# Tuning a nanobody against a putative endonuclease

Binding a surface where charged and greasy groups sit side by side is a problem of compromise. A charged group that loses its water needs a polar partner in return, while a nonpolar patch needs a side chain of the right shape to cover it. The site studied here, on a putative endonuclease from Pseudomonadota, posed both demands. It combined a helical stretch of acidic, histidine and hydrophobic residues with neighboring strands and loops.

Target sequence: MSKQRPEPTSLTNTVTPPAPGSAADWTVYIIRCSDQSLYTGISTDAERRFDEHHETHLRQGNKGAKYFYGRAPVTIVYREQHSSRSAASKREAAIKKLSRSKKLQLIASGK

Starting nanobody: DVQLVESGGGLVQPGGSLRLSCAASESISSVKFLAWYRQGPGEQRELVAVINSKGQTSYADSVKGRFTISRDNAKNMVYLLMSNLRPEDTAVYYCNRPNREPWGQGTQVTVSS

The predicted pose of the binder on its target:
Amino acid sequence: MSKQRPEPTSLTNTVTPPAPGSAADWTVYIIRCSDQSLYTGISTDAERRFDEHHETHLRQGNKGAKYFYGRAPVTIVYREQHSSRSAASKREAAIKKLSRSKKLQLIASGK
Amino acid sequence: DVQLVESGGGLVQPGGSLRLSCAASESISSVKFLAWYRQGPGEQRELVAVINSKGQTSYADSVKGRFTISRDNAKNMVYLLMSNLRPEDTAVYYCNRPNREPWGQGTQVTVSS
């Protein structure tokens, strides 16, 4: 059961997978960090990946990116779906090459 | 899904103390991360403190040494003890699992002389 307005990305004990009829398994995401930096990554489960980044920050595990040793992940501010790891990785690389200003424009567009 | 309800906010003078409480609808003993966030007027929601299931903590630089997060798994409670409060600590405070919906209504803390 879920609350009506701030709903979901599904929030069960098992992350509920993607929309029916879609092959879009991969998310390219941008995380805003505690030092206001922007981190770009990809995952098939952005919420699980976010927890892994927190584990790294708290020295509780080593699955998250080493970037998070020095700052905490605060929130995912951008998501974009892709049907393959290859497409997601190519897009991730393109986003990483953007200036901070261009990343902020991308985030503002809601894409 | 775990519902988290914040309480304990109020009006306090600079230098004062306040303890915020967060009641969970279900057991938190297996919940890996619990956190306090805050959001001031016109600002983005900011991470204040986080605590993992082993009791390890991390704090925003602006609150280190003044705020203490704790959890009581037996009572399904998370706490934020705030001391030496400053006007810039004025915000709505939220308790949640990091980057999870839904957010509660929060509890207002106002630090003013």
């Amino acid at each position: 059961m879920s609350k009506q307005r701030p709903e979901p990305t599904s929030l069960t004990n098992t992350v509920t997978p993607p929309a029916p009829g879609s092959a879009a398994d991969w998310t390219v995401y941008i995380i805003r960090c505690s030092d206001q930096s922007l981190y770009t990554g990809i995952s098939t489960d952005a919420e699980r990946r976010f927890d892994e980044h927190h584990e790294t920050h708290l020295r509780q595990g080593n699955k998250g990116a080493k970037y998070f040793y020095g700052r905490a992940p605060v929130t995912i501010v951008y998501r974009e779906q892709h049907s393959s790891r290859s497409a997601a990785s190519k897009r991730e690389a393109a986003i990483k090459k953007l200036s901070r200003s261009k990343k902020l424009q991308l985030i503002a567009s809601g894409k | 899904d775990v519902q988290l309800v914040e309480s304990g906010g109020g009006l306090v003078q600079p230098g004062g103390s306040l303890r915020l409480s967060c009641a969970a609808s279900e057991s938190i003993s297996s919940v890996k991360f619990l956190a306090w966030y805050r959001q001031g007027p016109g600002e983005q929601r900011e991470l204040v403190a986080v605590i993992n299931s082993k009791g390890q903590t991390s704090y925003a630089d602006s609150v280190k040494g003044r705020f203490t997060i704790s959890r009581d798994n037996a009572k399904n409670m998370v706490y934020l003890l705030m001391s030496n409060l400053r006007p810039e600590d004025t915000a709505v405070y939220y308790c949640n699992r990091p980057n999870r919906e839904p957010w509660g209504q929060g509890t207002q803390v106002t630090v003013s002389s």

All structures were predictions, and computation, not experiment, decided whether each mutation strengthened binding, weakened it or left it alone. Residues are numbered sequentially along each chain, not by an antibody scheme.

In the starting model, the nanobody's CDR1 and CDR2 loops lay against the target from D51 to Q60. Its CDR3 reached toward target E47 and F50 and the strand carrying T75 and I76, while its framework met target R32 and V74. Each candidate carried one mutation and was compared with the baseline, the best design up to that point.

## R to W at position 100

In CDR3, the nanobody's R100 packed against target E47 and formed a salt bridge with D51. Replacing it with tryptophan was predicted to be neutral, and the baseline stayed as it was.

W100 only grazed target K3, and the nanobody shifted on the surface. Its Q56 gained a hydrogen bond and packing with target Q60, but its N52 lost a hydrogen bond to that residue, and its Q44 and E46 let go of target R32. The new pose may have compensated for the missing salt bridge, so the tie did not show that the arginine was idle.

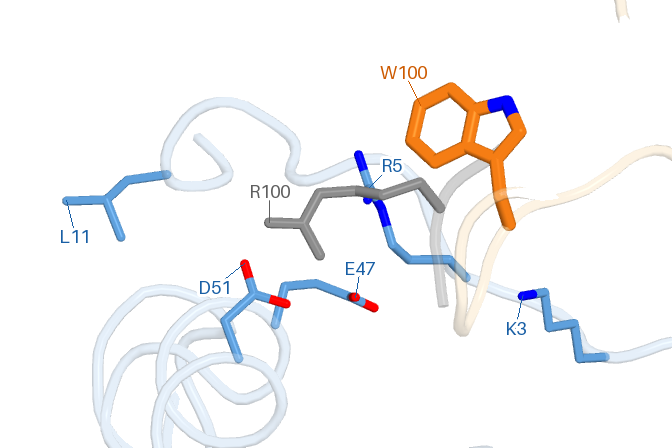
R to W at position 100, with the old side chain in gray, the new one in orange and target residues, including K3, E47 and D51, in blue. The close-ups each come from a single predicted structure, whose polar contacts are dashed; the text counts only contacts that most of the models share.

## P to F at position 102

P102, further along CDR3, had no consistent contact with the target. The phenylalanine candidate was a poorer predicted binder and was set aside.

F102 found no lasting partner either. Elsewhere, the nanobody's R100 lost its salt bridge to target D51, and its Q44 and E46 lost contact with target R32. Proline restricts the backbone, so it may have helped to hold CDR3 in shape without touching the target itself.

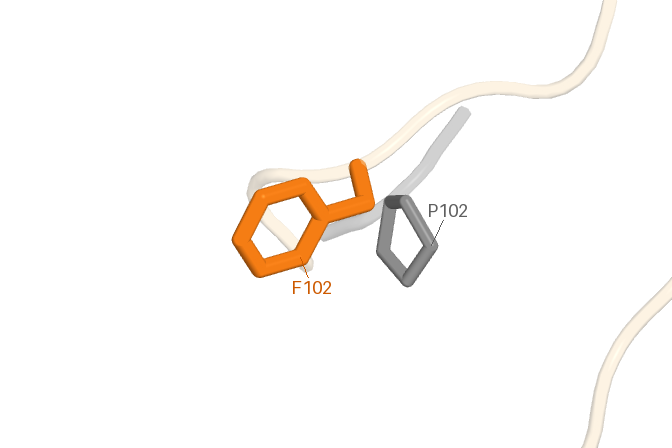
P to F at position 102, with the old binder laid onto the new pose and no target residue near enough to draw.

## N to S at position 99

The nanobody's N99, also in CDR3, packed against target F50 and I76 and hydrogen-bonded to T75 and the backbone of I76. Serine left predicted binding about the same and was not kept.

S99 retained the packing and, in a shifted pose, made a backbone hydrogen bond with target R79. Nanobody Y37 gained a hydrogen bond to the backbone of target V74, while contacts with target R32, H57 and L58 were lost. The asparagine's particular hydrogen bonds appeared to be replaceable.

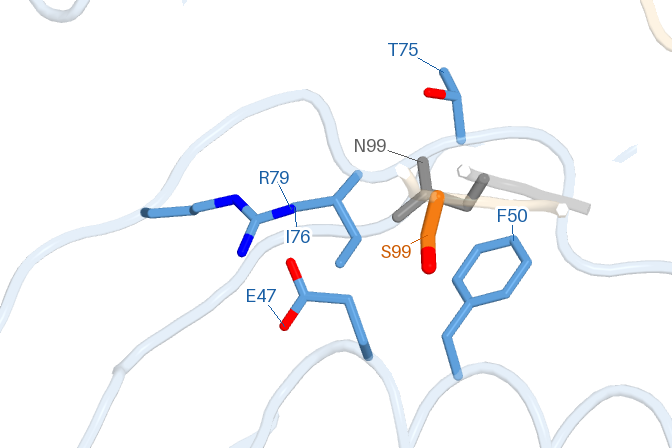
N to S at position 99, shown with target E47, F50, T75, I76 and R79.

## F to L at position 33

In CDR1, the nanobody's F33 lay across target D51, H54, E55 and L58. With leucine there, the candidate was predicted to bind much better, and it became the baseline.

L33 packed against only D51 and H54, and the surrounding contacts rearranged. Nanobody Y37 hydrogen-bonded to the backbone of target V74, and Q56 took over from N52 as a partner of target Q60. The salt bridge from nanobody K32 to target E55 disappeared. A plausible reading is that the rigid ring was too bulky for this part of the helix and that a smaller side chain let the rest of the interface settle. Touching more residues had not meant fitting better.

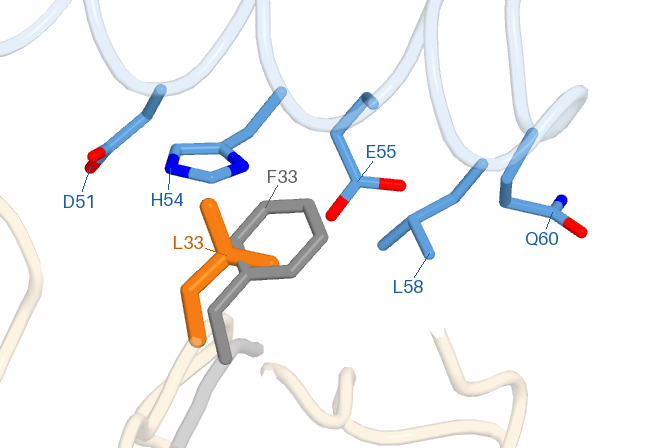
F to L at position 33, shown with target D51, H54, E55, L58 and Q60.

## V to L at position 50

The nanobody's V50, in CDR2, packed against target H54. Lengthening it to leucine was computed to be strongly unfavorable, so valine remained.

L50 still touched H54, but nanobody L33 lost its packing with target D51, and Y37 lost both its packing and its hydrogen bond with target V74. The extra carbon and different branching probably acted as a wedge, holding the neighboring residues off the target.

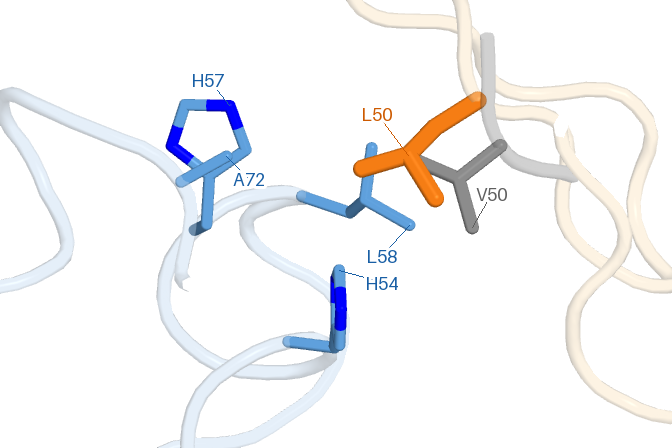
V to L at position 50, shown with target H54, H57, L58 and A72.

## L to R at position 33

The baseline's L33 rested on target D51 and H54. Arginine in its place was predicted to be severely deleterious and was rejected.

No reliable binding pose emerged, so there were no new contacts to interpret. The nearby acids might seem to invite a positive charge, but a salt bridge needs suitable geometry as well. The long, strongly hydrated side chain probably could not fit where leucine did.

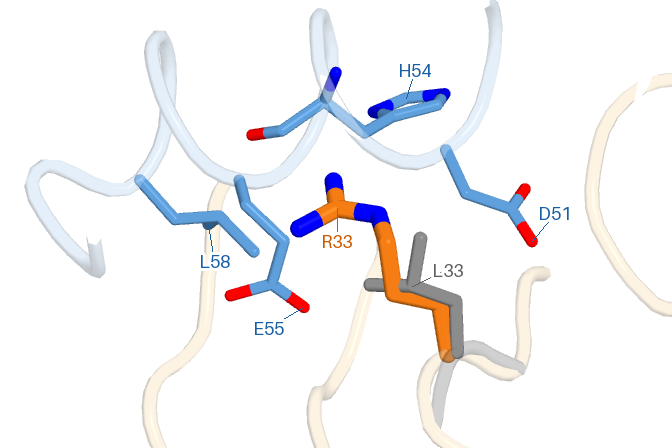
L to R at position 33, with the variant laid onto the earlier design's pose beside target D51, H54, E55 and L58.

## R to T at position 100

Nanobody R100 still packed against target E47 and paired with D51. The threonine candidate was predicted to bind worse, leaving the baseline unchanged.

T100 made no persistent target contact. Nanobody Y37 also came away from target V74, and Q44 from target R32. Threonine is short and uncharged, so it presumably could not replace arginine's reach toward the acids. Tryptophan had given up the same salt bridge without a net cost, but in a different baseline and with a shift in pose.

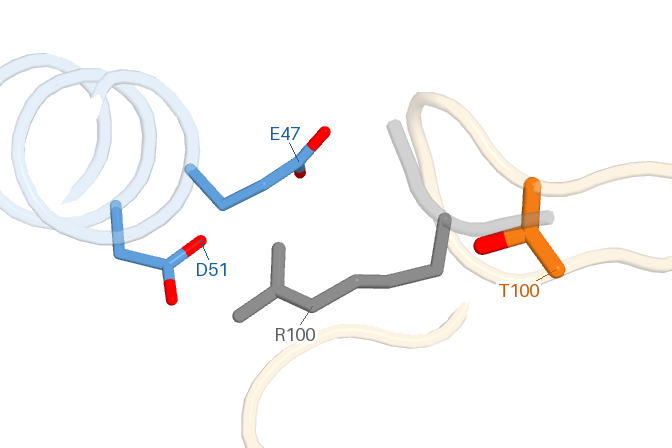
R to T at position 100, shown with target E47 and D51.

## L to Y at position 33

This mutation put tyrosine in place of the nanobody leucine that packed against target D51 and H54. The result was a far poorer predicted binder, and L33 stayed.

The complex could not be modelled with confidence. Tyrosine restored the bulk of the original phenylalanine and added a hydroxyl that would need water or a partner. Together with the arginine result, this suggested a position with little room for large side chains.

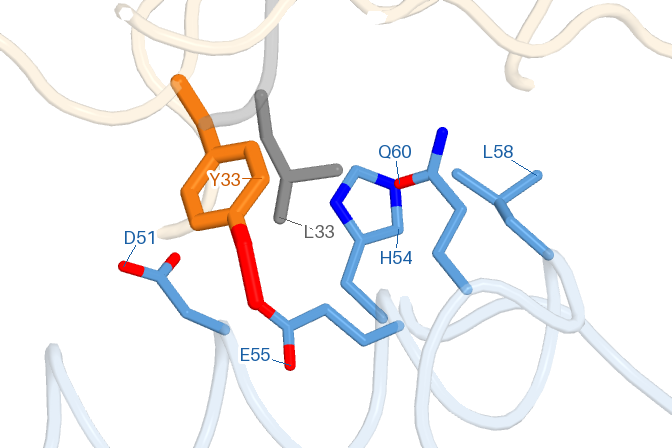
L to Y at position 33, shown with target D51, H54, E55, L58 and Q60.

## S to R at position 58

In CDR2, the nanobody's S58 hydrogen-bonded to target H57. Arginine here was computed to be unfavorable and was not adopted.

R58 hydrogen-bonded to the backbone of target H57 and packed against H57 and L58, but it also brought its positive charge close to target R59. Meanwhile, nanobody Y37 lost its contacts with target V74. Repulsion and that disturbance likely outweighed the added packing.

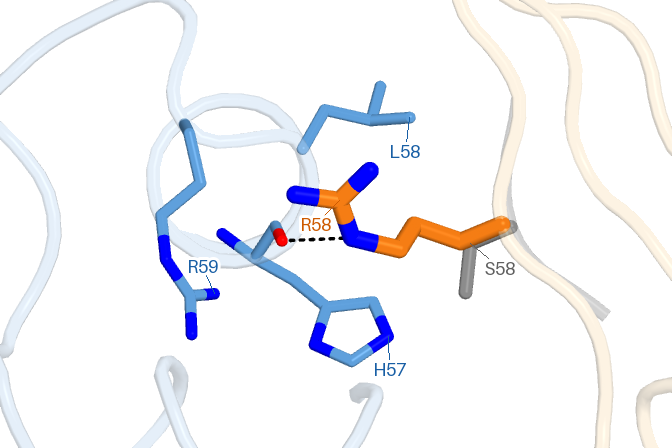
S to R at position 58, shown with target H57, L58 and R59.

## T to V at position 57

The nanobody's T57, in CDR2, only brushed target L58. Valine, which has a similar shape but a methyl in place of the hydroxyl, was predicted to be neutral. The baseline kept threonine.

V57 made the same marginal contact, suggesting that the hydroxyl contributed little and that removing it was not enough to help.

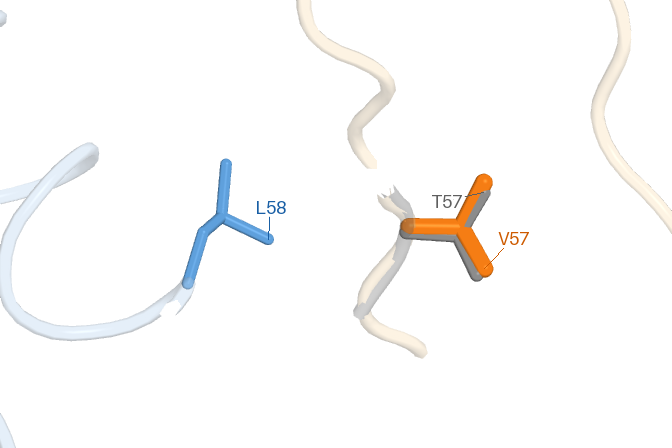
T to V at position 57, shown with target L58.

## N to D at position 52

In the baseline, N52 of the nanobody's CDR2 hydrogen-bonded to target E55 and packed against L58. With aspartate, the candidate was predicted to bind much worse and was discarded.

It had no dependable pose, but chemistry offered a likely reason. Asparagine's amide can donate a hydrogen bond to glutamate. Aspartate, though almost the same size, normally cannot, and it would set one negative charge against another.

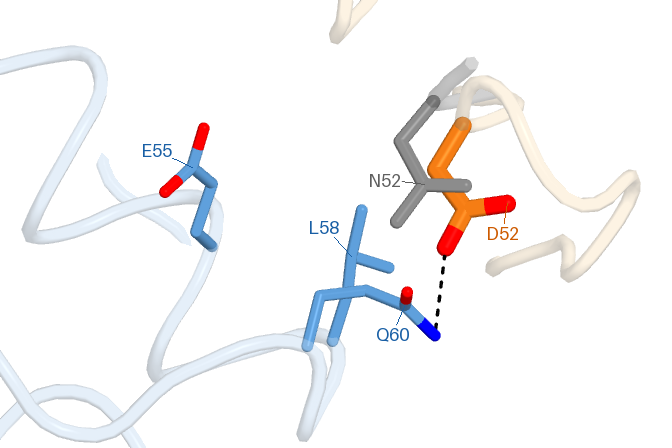
N to D at position 52, shown with target E55, L58 and Q60.

## L to I at position 33

Nanobody L33, in contact with target D51 and H54, was exchanged for its isomer isoleucine. Predicted binding was essentially unchanged, and leucine was retained.

I33 packed against the same residues, although nanobody Y37 lost its packing with target V74. The position seemed to care more about moderate size and aliphatic character than about where the side chain branched.

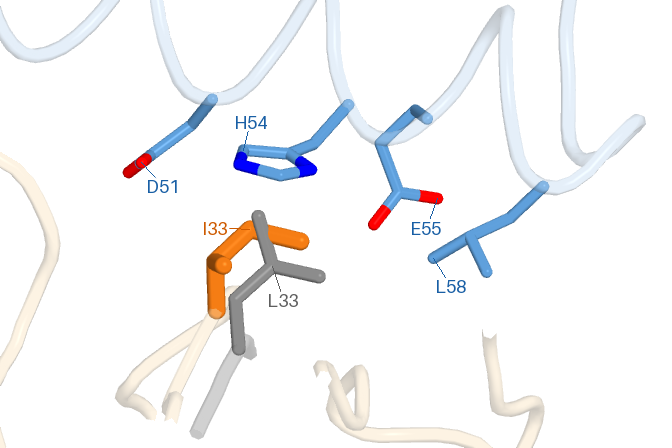
L to I at position 33, shown with target D51, H54, E55 and L58.

## K to Q at position 54

The nanobody's K54, in CDR2, leaned against target Q60. Glutamine was computed to be neither favorable nor unfavorable, so the baseline stood.

Q54 packed against Q60 as well. The contact apparently depended on the side chain's body and had little need of its charge.

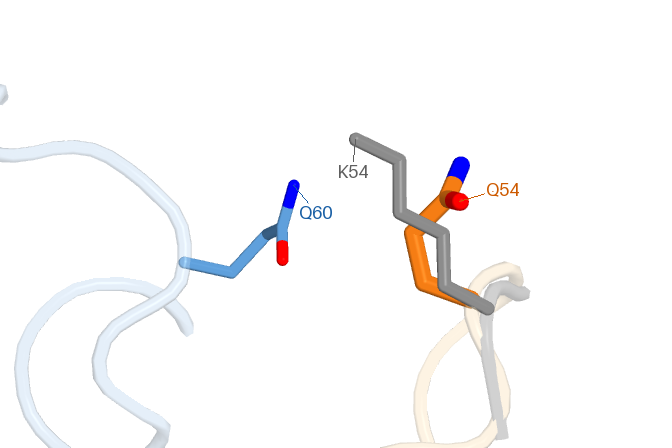
K to Q at position 54, shown with target Q60.

## N to L at position 99

In this baseline, nanobody N99 packed against target F50, T75 and I76, with hydrogen bonds to T75 and the backbone of I76. The leucine candidate was a better predicted binder and became the new baseline.

L99 kept that packing and extended it to target E47. The hydrogen bonds were gone, as were the contacts of nanobody Y37 with target V74. Covering the nonpolar F50 and I76 with leucine was probably worth more than hydrogen bonds that water could also supply. This fitted the earlier tie with serine, which gave up those bonds but added no hydrophobic surface.

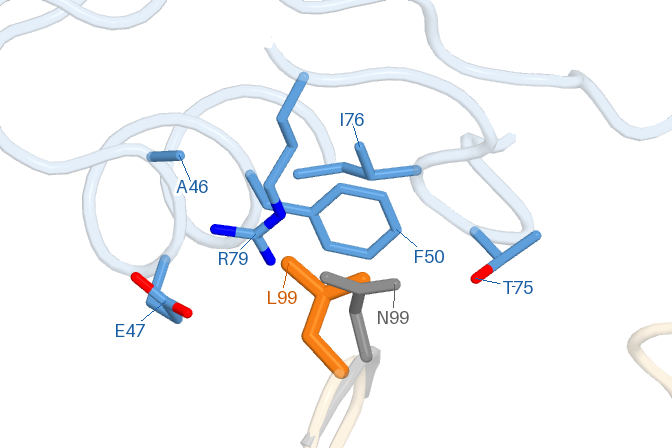
N to L at position 99, shown with target A46, E47, F50, T75, I76 and R79.

## T to I at position 57

Nanobody T57 still had just a glancing contact with target L58. Isoleucine was predicted to be beneficial, and it was carried forward alongside L33 and L99.

I57 also barely reached L58, so the contacts did not explain the gain. Its extra carbon relative to valine may have mattered, but the two were tried in different baselines.

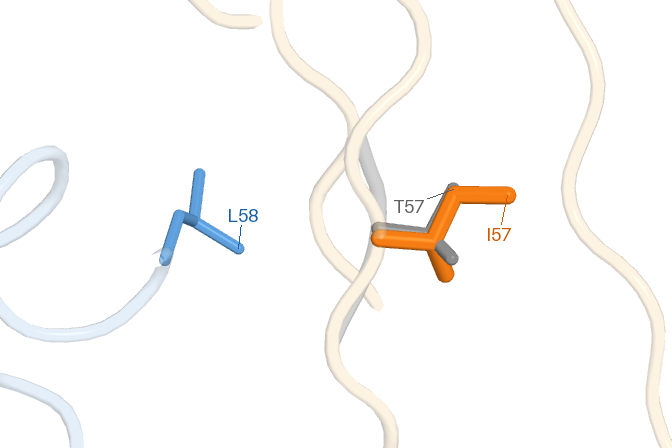
T to I at position 57, shown with target L58.

## K to P at position 32

In CDR1, the nanobody's K32 by now only skimmed target E55. The proline candidate was predicted to bind about as well as the baseline and did not replace it.

P32 lightly touched target D51 and E55. With the original salt bridge already gone, the lysine probably had little to lose, and the loop seemed to tolerate a more constrained backbone.

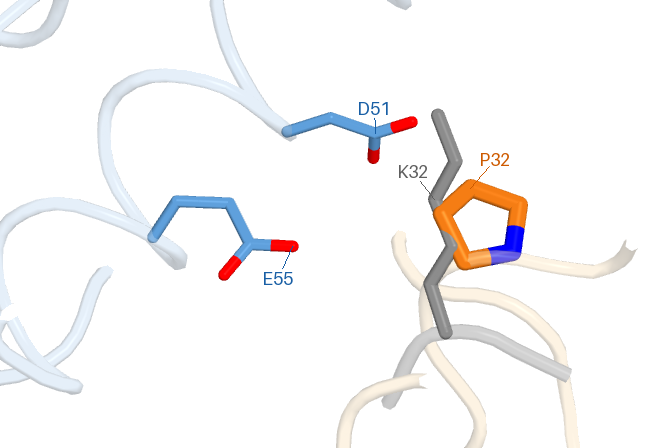
K to P at position 32, shown with target D51 and E55.

## The resulting design

The best design combined F to L at position 33, N to L at position 99 and T to I at position 57. It was predicted to bind far better than the starting nanobody, and its interface was modelled with confidence.

Final nanobody: DVQLVESGGGLVQPGGSLRLSCAASESISSVKLLAWYRQGPGEQRELVAVINSKGQISYADSVKGRFTISRDNAKNMVYLLMSNLRPEDTAVYYCNRPLREPWGQGTQVTVSS

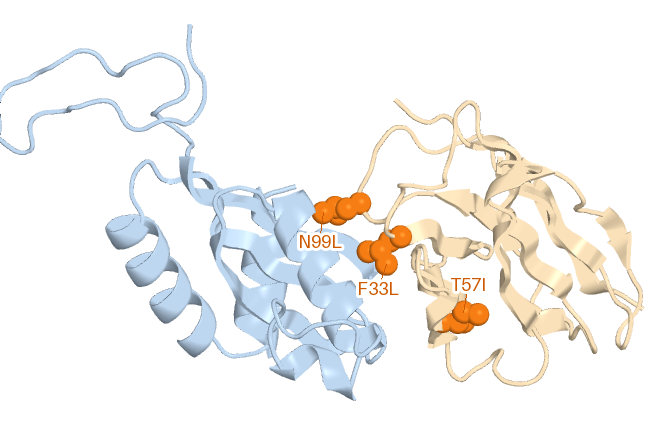
The whole final complex, with the target in pale blue, the nanobody in pale orange and the side chains that differ from the start as orange spheres.

## What this target wants from a binder

The predictions favored closely fitting aliphatic side chains against the target's helix. That meant leucine or isoleucine at nanobody position 33, against target D51 and H54, and the small valine at position 50, also against H54. Beside nanobody P98, leucine was preferred at position 99, where it covered target F50 and I76. Isoleucine was favored at position 57 for reasons that remained unclear.

Around this core, the models favored matched polar partners: nanobody N52 with target E55, S58 with target H57 and R100 with target D51. Nanobody Q56 met target Q60, and framework residues Q44, R45 and L47 held target R32 and V74, although these positions were never varied. Nanobody positions 32 and 54 each tolerated the loss of a positive charge.

The predictions disfavored aromatic rings or arginine at nanobody position 33, leucine at 50, a short threonine at 100 and the replacement of P102 with phenylalanine. They also argued against placing like charges together, whether an acid near target E55 or an arginine near target R59.